# Redesigning a minibinder against a MafI family immunity protein

How can a small protein grip a surface that is part grease and part charge? That was the problem posed by this site on a MafI family immunity protein from an unclassified Pseudomonas. One helix offered leucine and methionine between two glutamates, and a nearby loop of proline and branched hydrophobic residues led toward lysines and an arginine. All structures and outcomes described here were computed, not measured.

The target sequence: MHHRNKDLRADFIEVLDEVSTLMSMAYEQLGPVPEDHALAQAGLENGREAVLDYVDHNEASLAFEHLLYMIDEPPLVISKKCRVVLARIATTLEMPFNE

The starting binder, 94 residues long: SLVLSPEEAAERRERLRELVGKMLPNIEEAYDEARDYLDHHPSSPEAREVMARIDSLYSRLKEAYDAENFAEAAKLILDLQAAFVKYYRILEAQ

The binder's first helix lay along the target from Glu28, past Met25, to Glu18 and Arg83. Its third helix covered the target's Met25, Leu22, Val77 and Pro75. Each design made one substitution in the baseline, meaning the best binder so far.

## Phenylalanine in place of Arg12

With phenylalanine in place of Arg12, the binder's predicted hold on the target loosened sharply. This first-helix arginine had formed a salt bridge with the target's Glu28, and the variant had no reliable bound structure. An aromatic ring probably made a poor partner for the carboxylate.

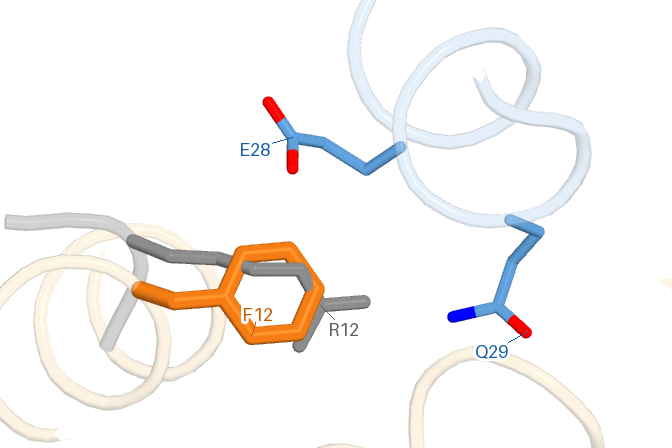
Phenylalanine in place of Arg12 near the target's Glu28 and Gln29, with the old side chain gray, the new one orange and target residues blue. In every panel, a dashed line is a polar contact in that particular model; the discussion ignores those that don't recur across predictions.

## Phenylalanine in place of Leu16

Against the baseline, phenylalanine in place of Leu16 lowered predicted affinity. The leucine had rested on the target's Glu28, and the ring reached Gln29 too. The binder's Arg15 gained packing on Glu28, but its Arg12 lost the salt bridge and its Asn26 stopped packing on the target's Glu18. The extra bulk may have disturbed the charge pairing.

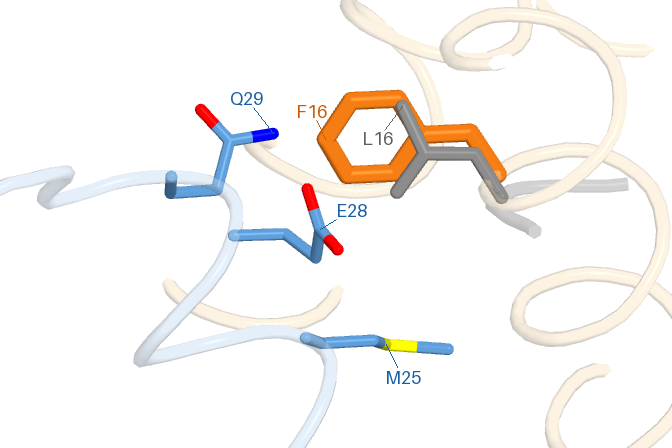
Phenylalanine in place of Leu16, beside the target's Met25, Glu28 and Gln29.

## Isoleucine in place of Leu19

Computed affinity with isoleucine in place of Leu19 stood far below the baseline's. The leucine had nestled among the target's Thr21, Ser24 and Met25, whereas its isomer yielded no trustworthy complex. Isoleucine branches closer to the backbone, so shape presumably mattered as well as hydrophobicity.

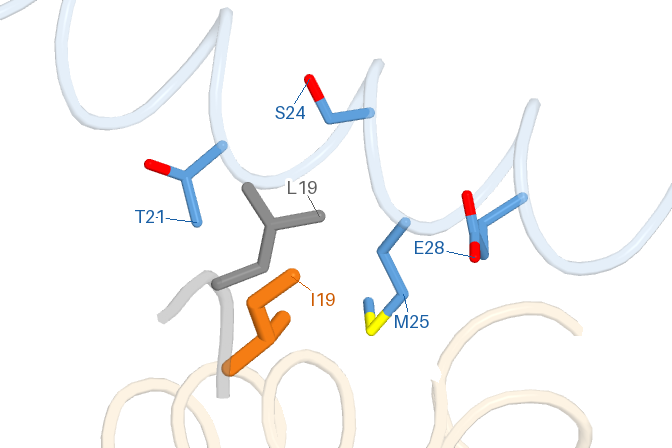
Isoleucine in place of Leu19, with the target's Thr21, Ser24, Met25 and Glu28.

## Isoleucine in place of Ala71

Once isoleucine replaced Ala71, the binder was predicted to bind more loosely. Both side chains only grazed the target's Gln29 from the third helix, so the added carbon bought little. The binder's Arg12 also lost its salt bridge to the target's Glu28, a possible source of the decline.

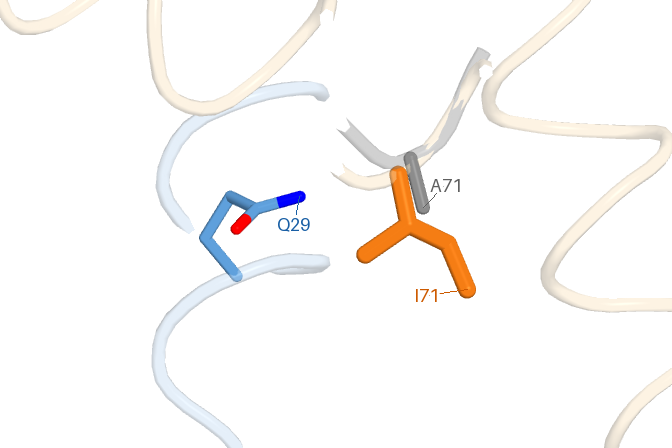
Isoleucine in place of Ala71, near the target's Gln29.

## Leucine in place of Lys22

When leucine was introduced in place of Lys22, the modelled complex was weaker. The lysine had just brushed the target's Thr21, and the leucine made no lasting contact. So small a change at the interface did not explain the result.

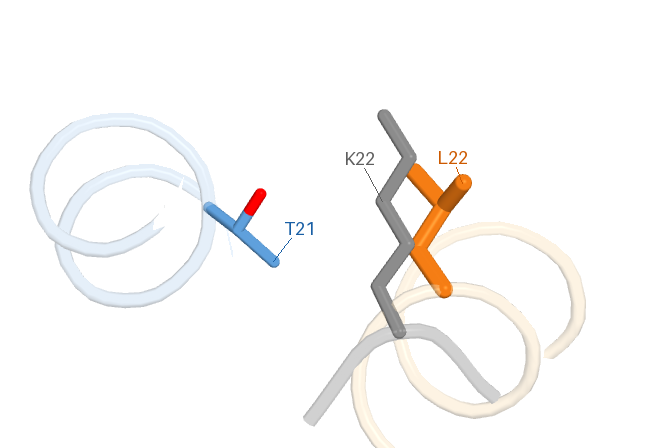
Leucine in place of Lys22, near the target's Thr21.

## Methionine in place of Lys75

With methionine in place of Lys75, the predicted hold was essentially unchanged. Charged or neutral, this long third-helix side chain only skimmed the target's Gln29. The binder's Arg12 gained a hydrogen bond to that glutamine without evident benefit, and the starting binder remained the baseline.

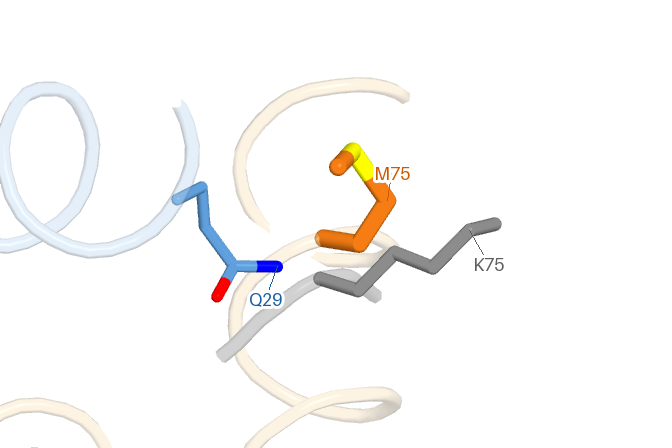
Methionine in place of Lys75, near the target's Gln29.

## Tyrosine in place of Leu19

Tyrosine in place of Leu19 cut predicted affinity far below the baseline. No dependable structure emerged to show what became of the leucine's packing on the target's Thr21, Ser24 and Met25. Together with the isoleucine design, this suggested a niche closely matched to leucine's shape.

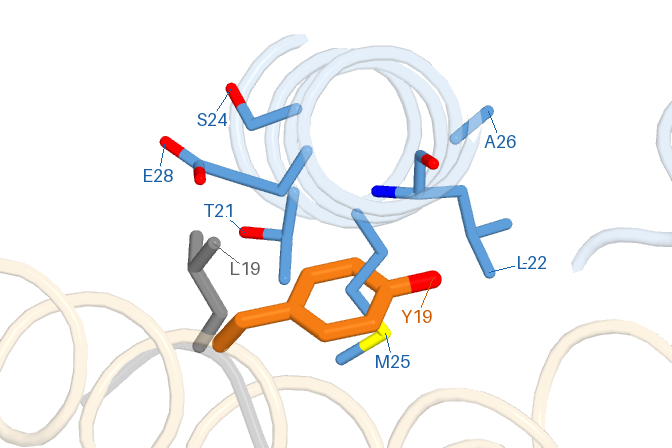
Tyrosine in place of Leu19, laid onto the earlier design's pose beside the target's Thr21, Ser24, Met25 and their neighbors.

## Arginine in place of Ala74

Expected affinity with arginine in place of Ala74 fell far short of the baseline's. The small third-helix alanine had sat against the target's Met25, and the variant could not be placed with confidence. There was probably too little room for a long, charged side chain.

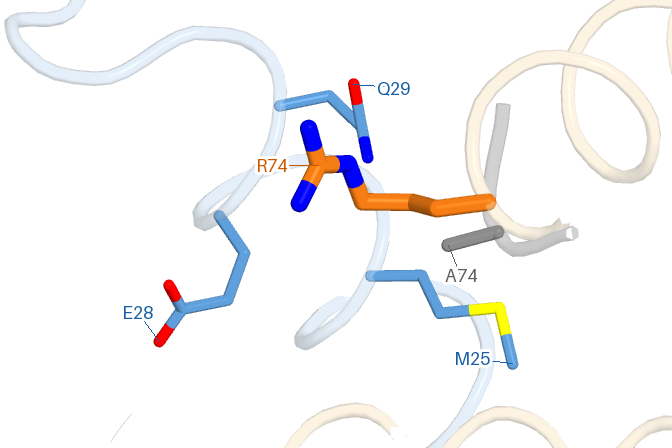
Arginine in place of Ala74, laid onto the earlier design's pose with the target's Met25, Glu28 and Gln29.

## Histidine in place of Arg12

Once histidine stood in place of Arg12, the binder was predicted to bind more loosely. The salt bridge to the target's Glu28 gave way to a hydrogen bond and packing. The binder's Arg15 also packed on Glu28, while its Asn26 lost packing on the target's Glu18. Histidine cost less than phenylalanine, suggesting that a polar partner could partly stand in for a full positive charge.

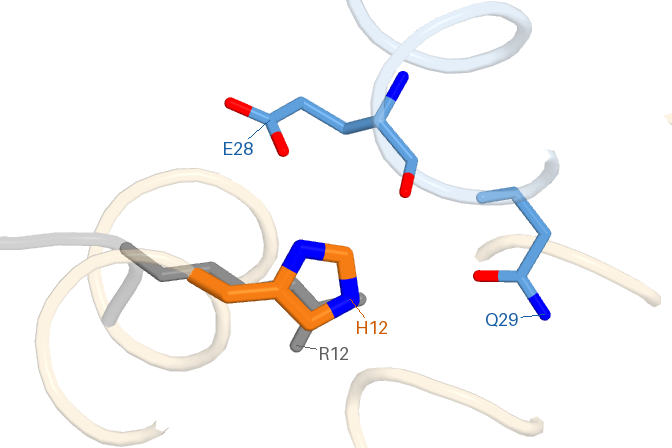
Histidine in place of Arg12, with the target's Glu28 and Gln29.

## Glutamate in place of Arg89

When glutamate took the place of Arg89, the computed complex was about as tight as before. The third-helix arginine had hardly reached the target's Pro75, and glutamate kept no regular contact. The binder's Glu33 lost its salt bridge to the target's Arg83, and the binder's Asn26 and Leu78 lost packing on the target's Glu18 and Ala26, respectively. Those contacts may have been secondary. Arginine stayed.

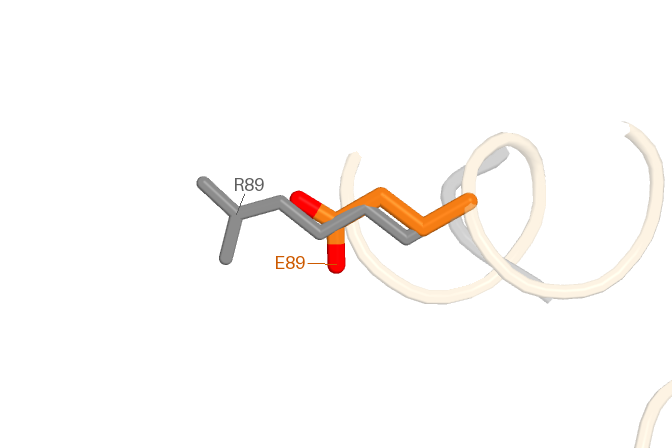
Glutamate in place of Arg89, with the old binder laid onto the new pose and no target residue close enough to draw.

## Alanine in place of Lys75

With alanine in place of Lys75, the predicted hold tightened, and this design became the baseline. Alanine, like lysine, scarcely met the target's Gln29. The binder's neighboring Ala74 now packed on that glutamine, while its Asn26 lost packing on the target's Glu18. These shifts did not clearly account for the gain, nor did removing the charge, which methionine had also done.

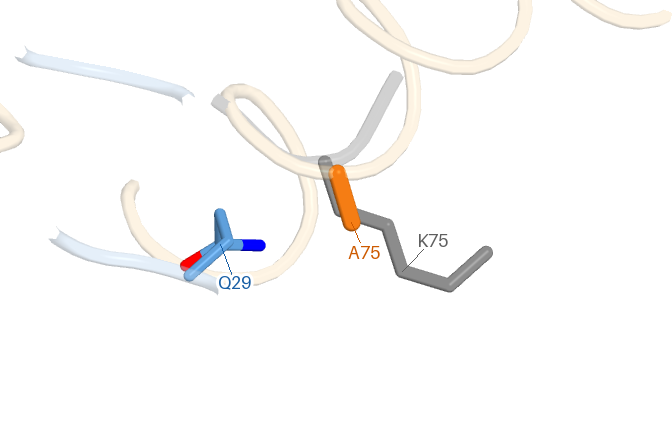
Alanine in place of Lys75, near the target's Gln29.

## Methionine in place of Leu78

Methionine in place of Leu78 kept predicted affinity near the new baseline. The leucine had covered the target's Met25, Ala26 and Gln29. Methionine retained Met25 and Ala26, but both it and the binder's Ala74 lost Gln29. Covering the hydrophobic residues seemed to be enough, and leucine was kept.

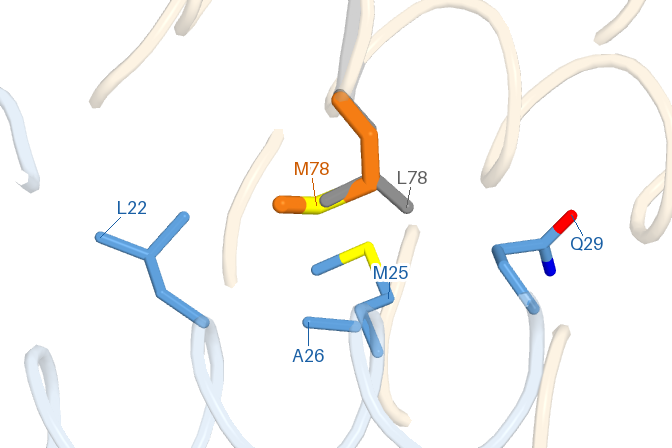
Methionine in place of Leu78, with the target's Leu22, Met25, Ala26 and Gln29.

## Asparagine in place of Ala74

Predicted affinity with asparagine in place of Ala74 stood above the baseline's. Alanine had packed on the target's Met25 and Gln29. Asparagine gave up Gln29 but stayed against Met25 and hydrogen-bonded to its backbone. The short amide apparently added a polar bond while still fitting where arginine had not. It joined Ala75 in the baseline.

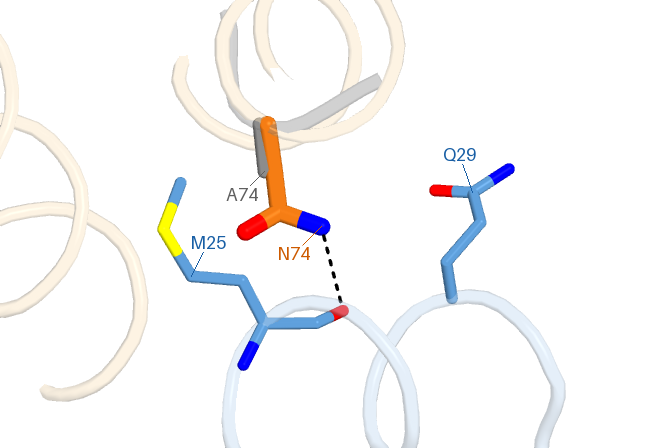
Asparagine in place of Ala74, with the target's Met25 and Gln29.

## Tyrosine in place of Asn74

Once tyrosine replaced Asn74, the binder was expected to bind far more loosely. Asparagine's packing and backbone hydrogen bond at the target's Met25 gave way to an uncertain complex. Tyrosine can hydrogen-bond too, but like arginine it was probably too large here.

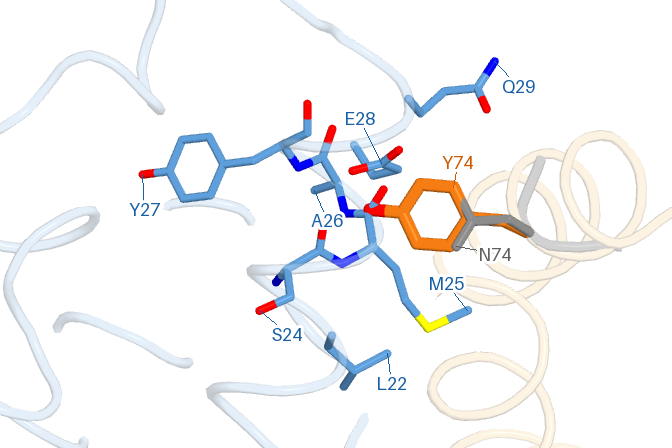
Tyrosine in place of Asn74, laid onto the earlier design's pose near the target's Met25, Glu28, Gln29 and their neighbors.

## Arginine in place of Gln81

When arginine was introduced in place of Gln81, the predicted complex was much weaker, with no credible binding arrangement. From the third helix, the glutamine had packed on the target's Leu22 and Val77 and hydrogen-bonded to the Val77 backbone. A neutral amide likely suited these hydrophobic surroundings better than a longer, charged group.

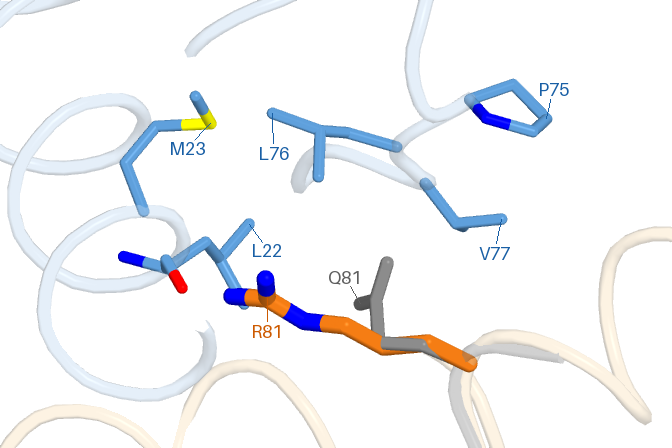
Arginine in place of Gln81, laid onto the earlier design's pose with the target's Leu22, Met23, Pro75, Leu76 and Val77.

## Aspartate in place of Glu29

With aspartate in place of Glu29, the modelled hold hardly changed. This first-helix glutamate had only skirted the target's Ser79 and Lys80, and the shorter acid made no persistent contact. There was seemingly little to lose, and glutamate remained.

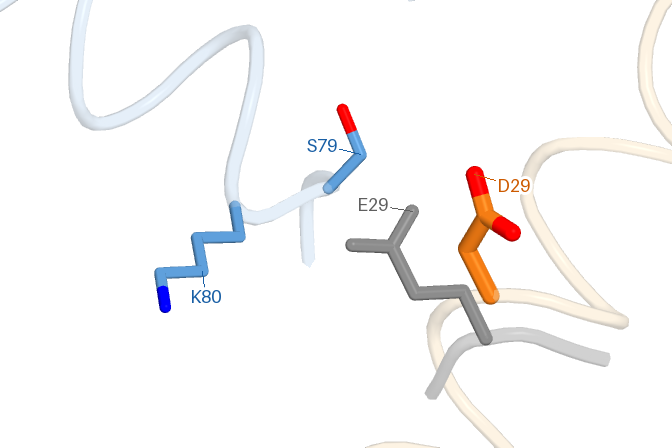
Aspartate in place of Glu29, near the target's Ser79 and Lys80.

## Isoleucine in place of Ala30

Relative to the baseline, isoleucine in place of Ala30 raised predicted affinity. The first-helix alanine had made no stable contact, whereas isoleucine reached Val77, Ile78 and Ser79 in the target's loop. The binder's Glu29 gained a hydrogen bond to the backbone of the target's Lys81, while the binder's Asn26 lost packing on Ser79. The larger hydrophobic side chain probably filled an empty space, and it was carried forward with Asn74 and Ala75.

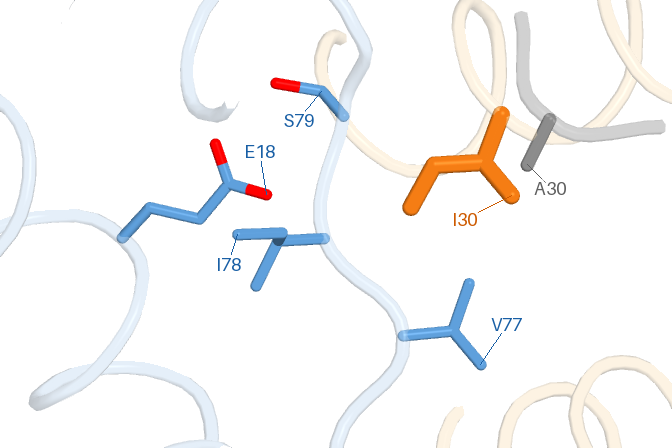
Isoleucine in place of Ala30, with the target's Glu18, Val77, Ile78 and Ser79.

## Arginine in place of Ala75

Computed affinity with arginine in place of Ala75 stood roughly level with the baseline's, so alanine stayed. Arginine packed on the target's Gln29, which alanine had only grazed. Its tolerance here argued against a simple preference for small or uncharged side chains.

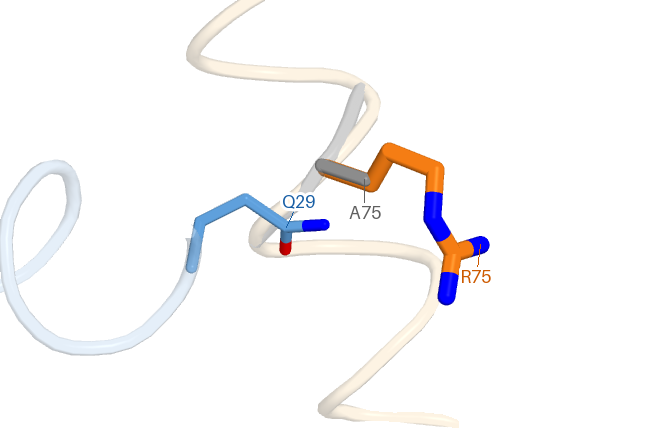
Arginine in place of Ala75, beside the target's Gln29.

## Arginine in place of Met23

Once arginine took the place of Met23, the binder was predicted to bind far more loosely, and its position on the target became uncertain. The first-helix methionine had lain across the target's Glu18, Thr21, Leu22 and Met25. Even with a glutamate nearby, burying a charge against leucine and methionine was probably too costly.

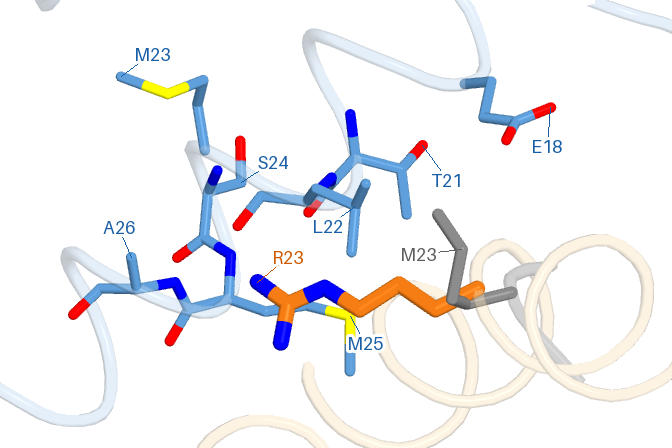
Arginine in place of the binder's Met23, laid onto the earlier design's pose near the target's Glu18, Thr21, Leu22, Met25 and their neighbors.

## The final binder

The best design combined alanine in place of Lys75, asparagine in place of Ala74 and isoleucine in place of Ala30. It was predicted to bind far better than the starting binder, with a confidently modelled interface.

Its sequence: SLVLSPEEAAERRERLRELVGKMLPNIEEIYDEARDYLDHHPSSPEAREVMARIDSLYSRLKEAYDAENFAEANALILDLQAAFVKYYRILEAQ

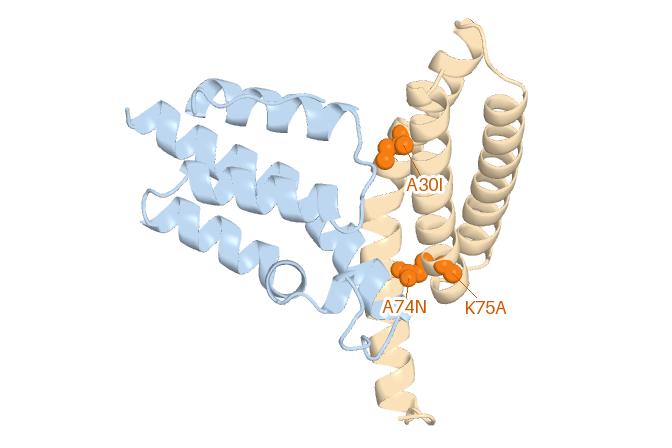
The whole final complex, with the target pale blue, the binder pale orange and the side chains that differed from the start as orange spheres.

## What this target wants from a binder

The predictions favored close hydrophobic packing around the target's Met25, supplied by the binder's Leu19, Met23, Ile77 and Leu78. Position 19 preferred leucine over both alternatives, while position 78 also accepted methionine. Against the target's loop, they favored isoleucine at binder position 30. The binder's Phe84 and Val85 also covered that loop, though neither was varied.

The preferred polar groups were neutral amides that reached the target's backbone: the binder's Asn74 at Met25 and its Gln81 at Val77. The target's Glu28 was best served by arginine at binder position 12, alongside the untested Arg15.

The predictions argued against arginine at binder positions 23, 74 and 81, aromatic rings at 12, 16, 19 and 74, isoleucine at 71 and leucine at 22. Positions 29, 75 and 89 were more forgiving, although alanine beat lysine at 75 for reasons the contacts left open.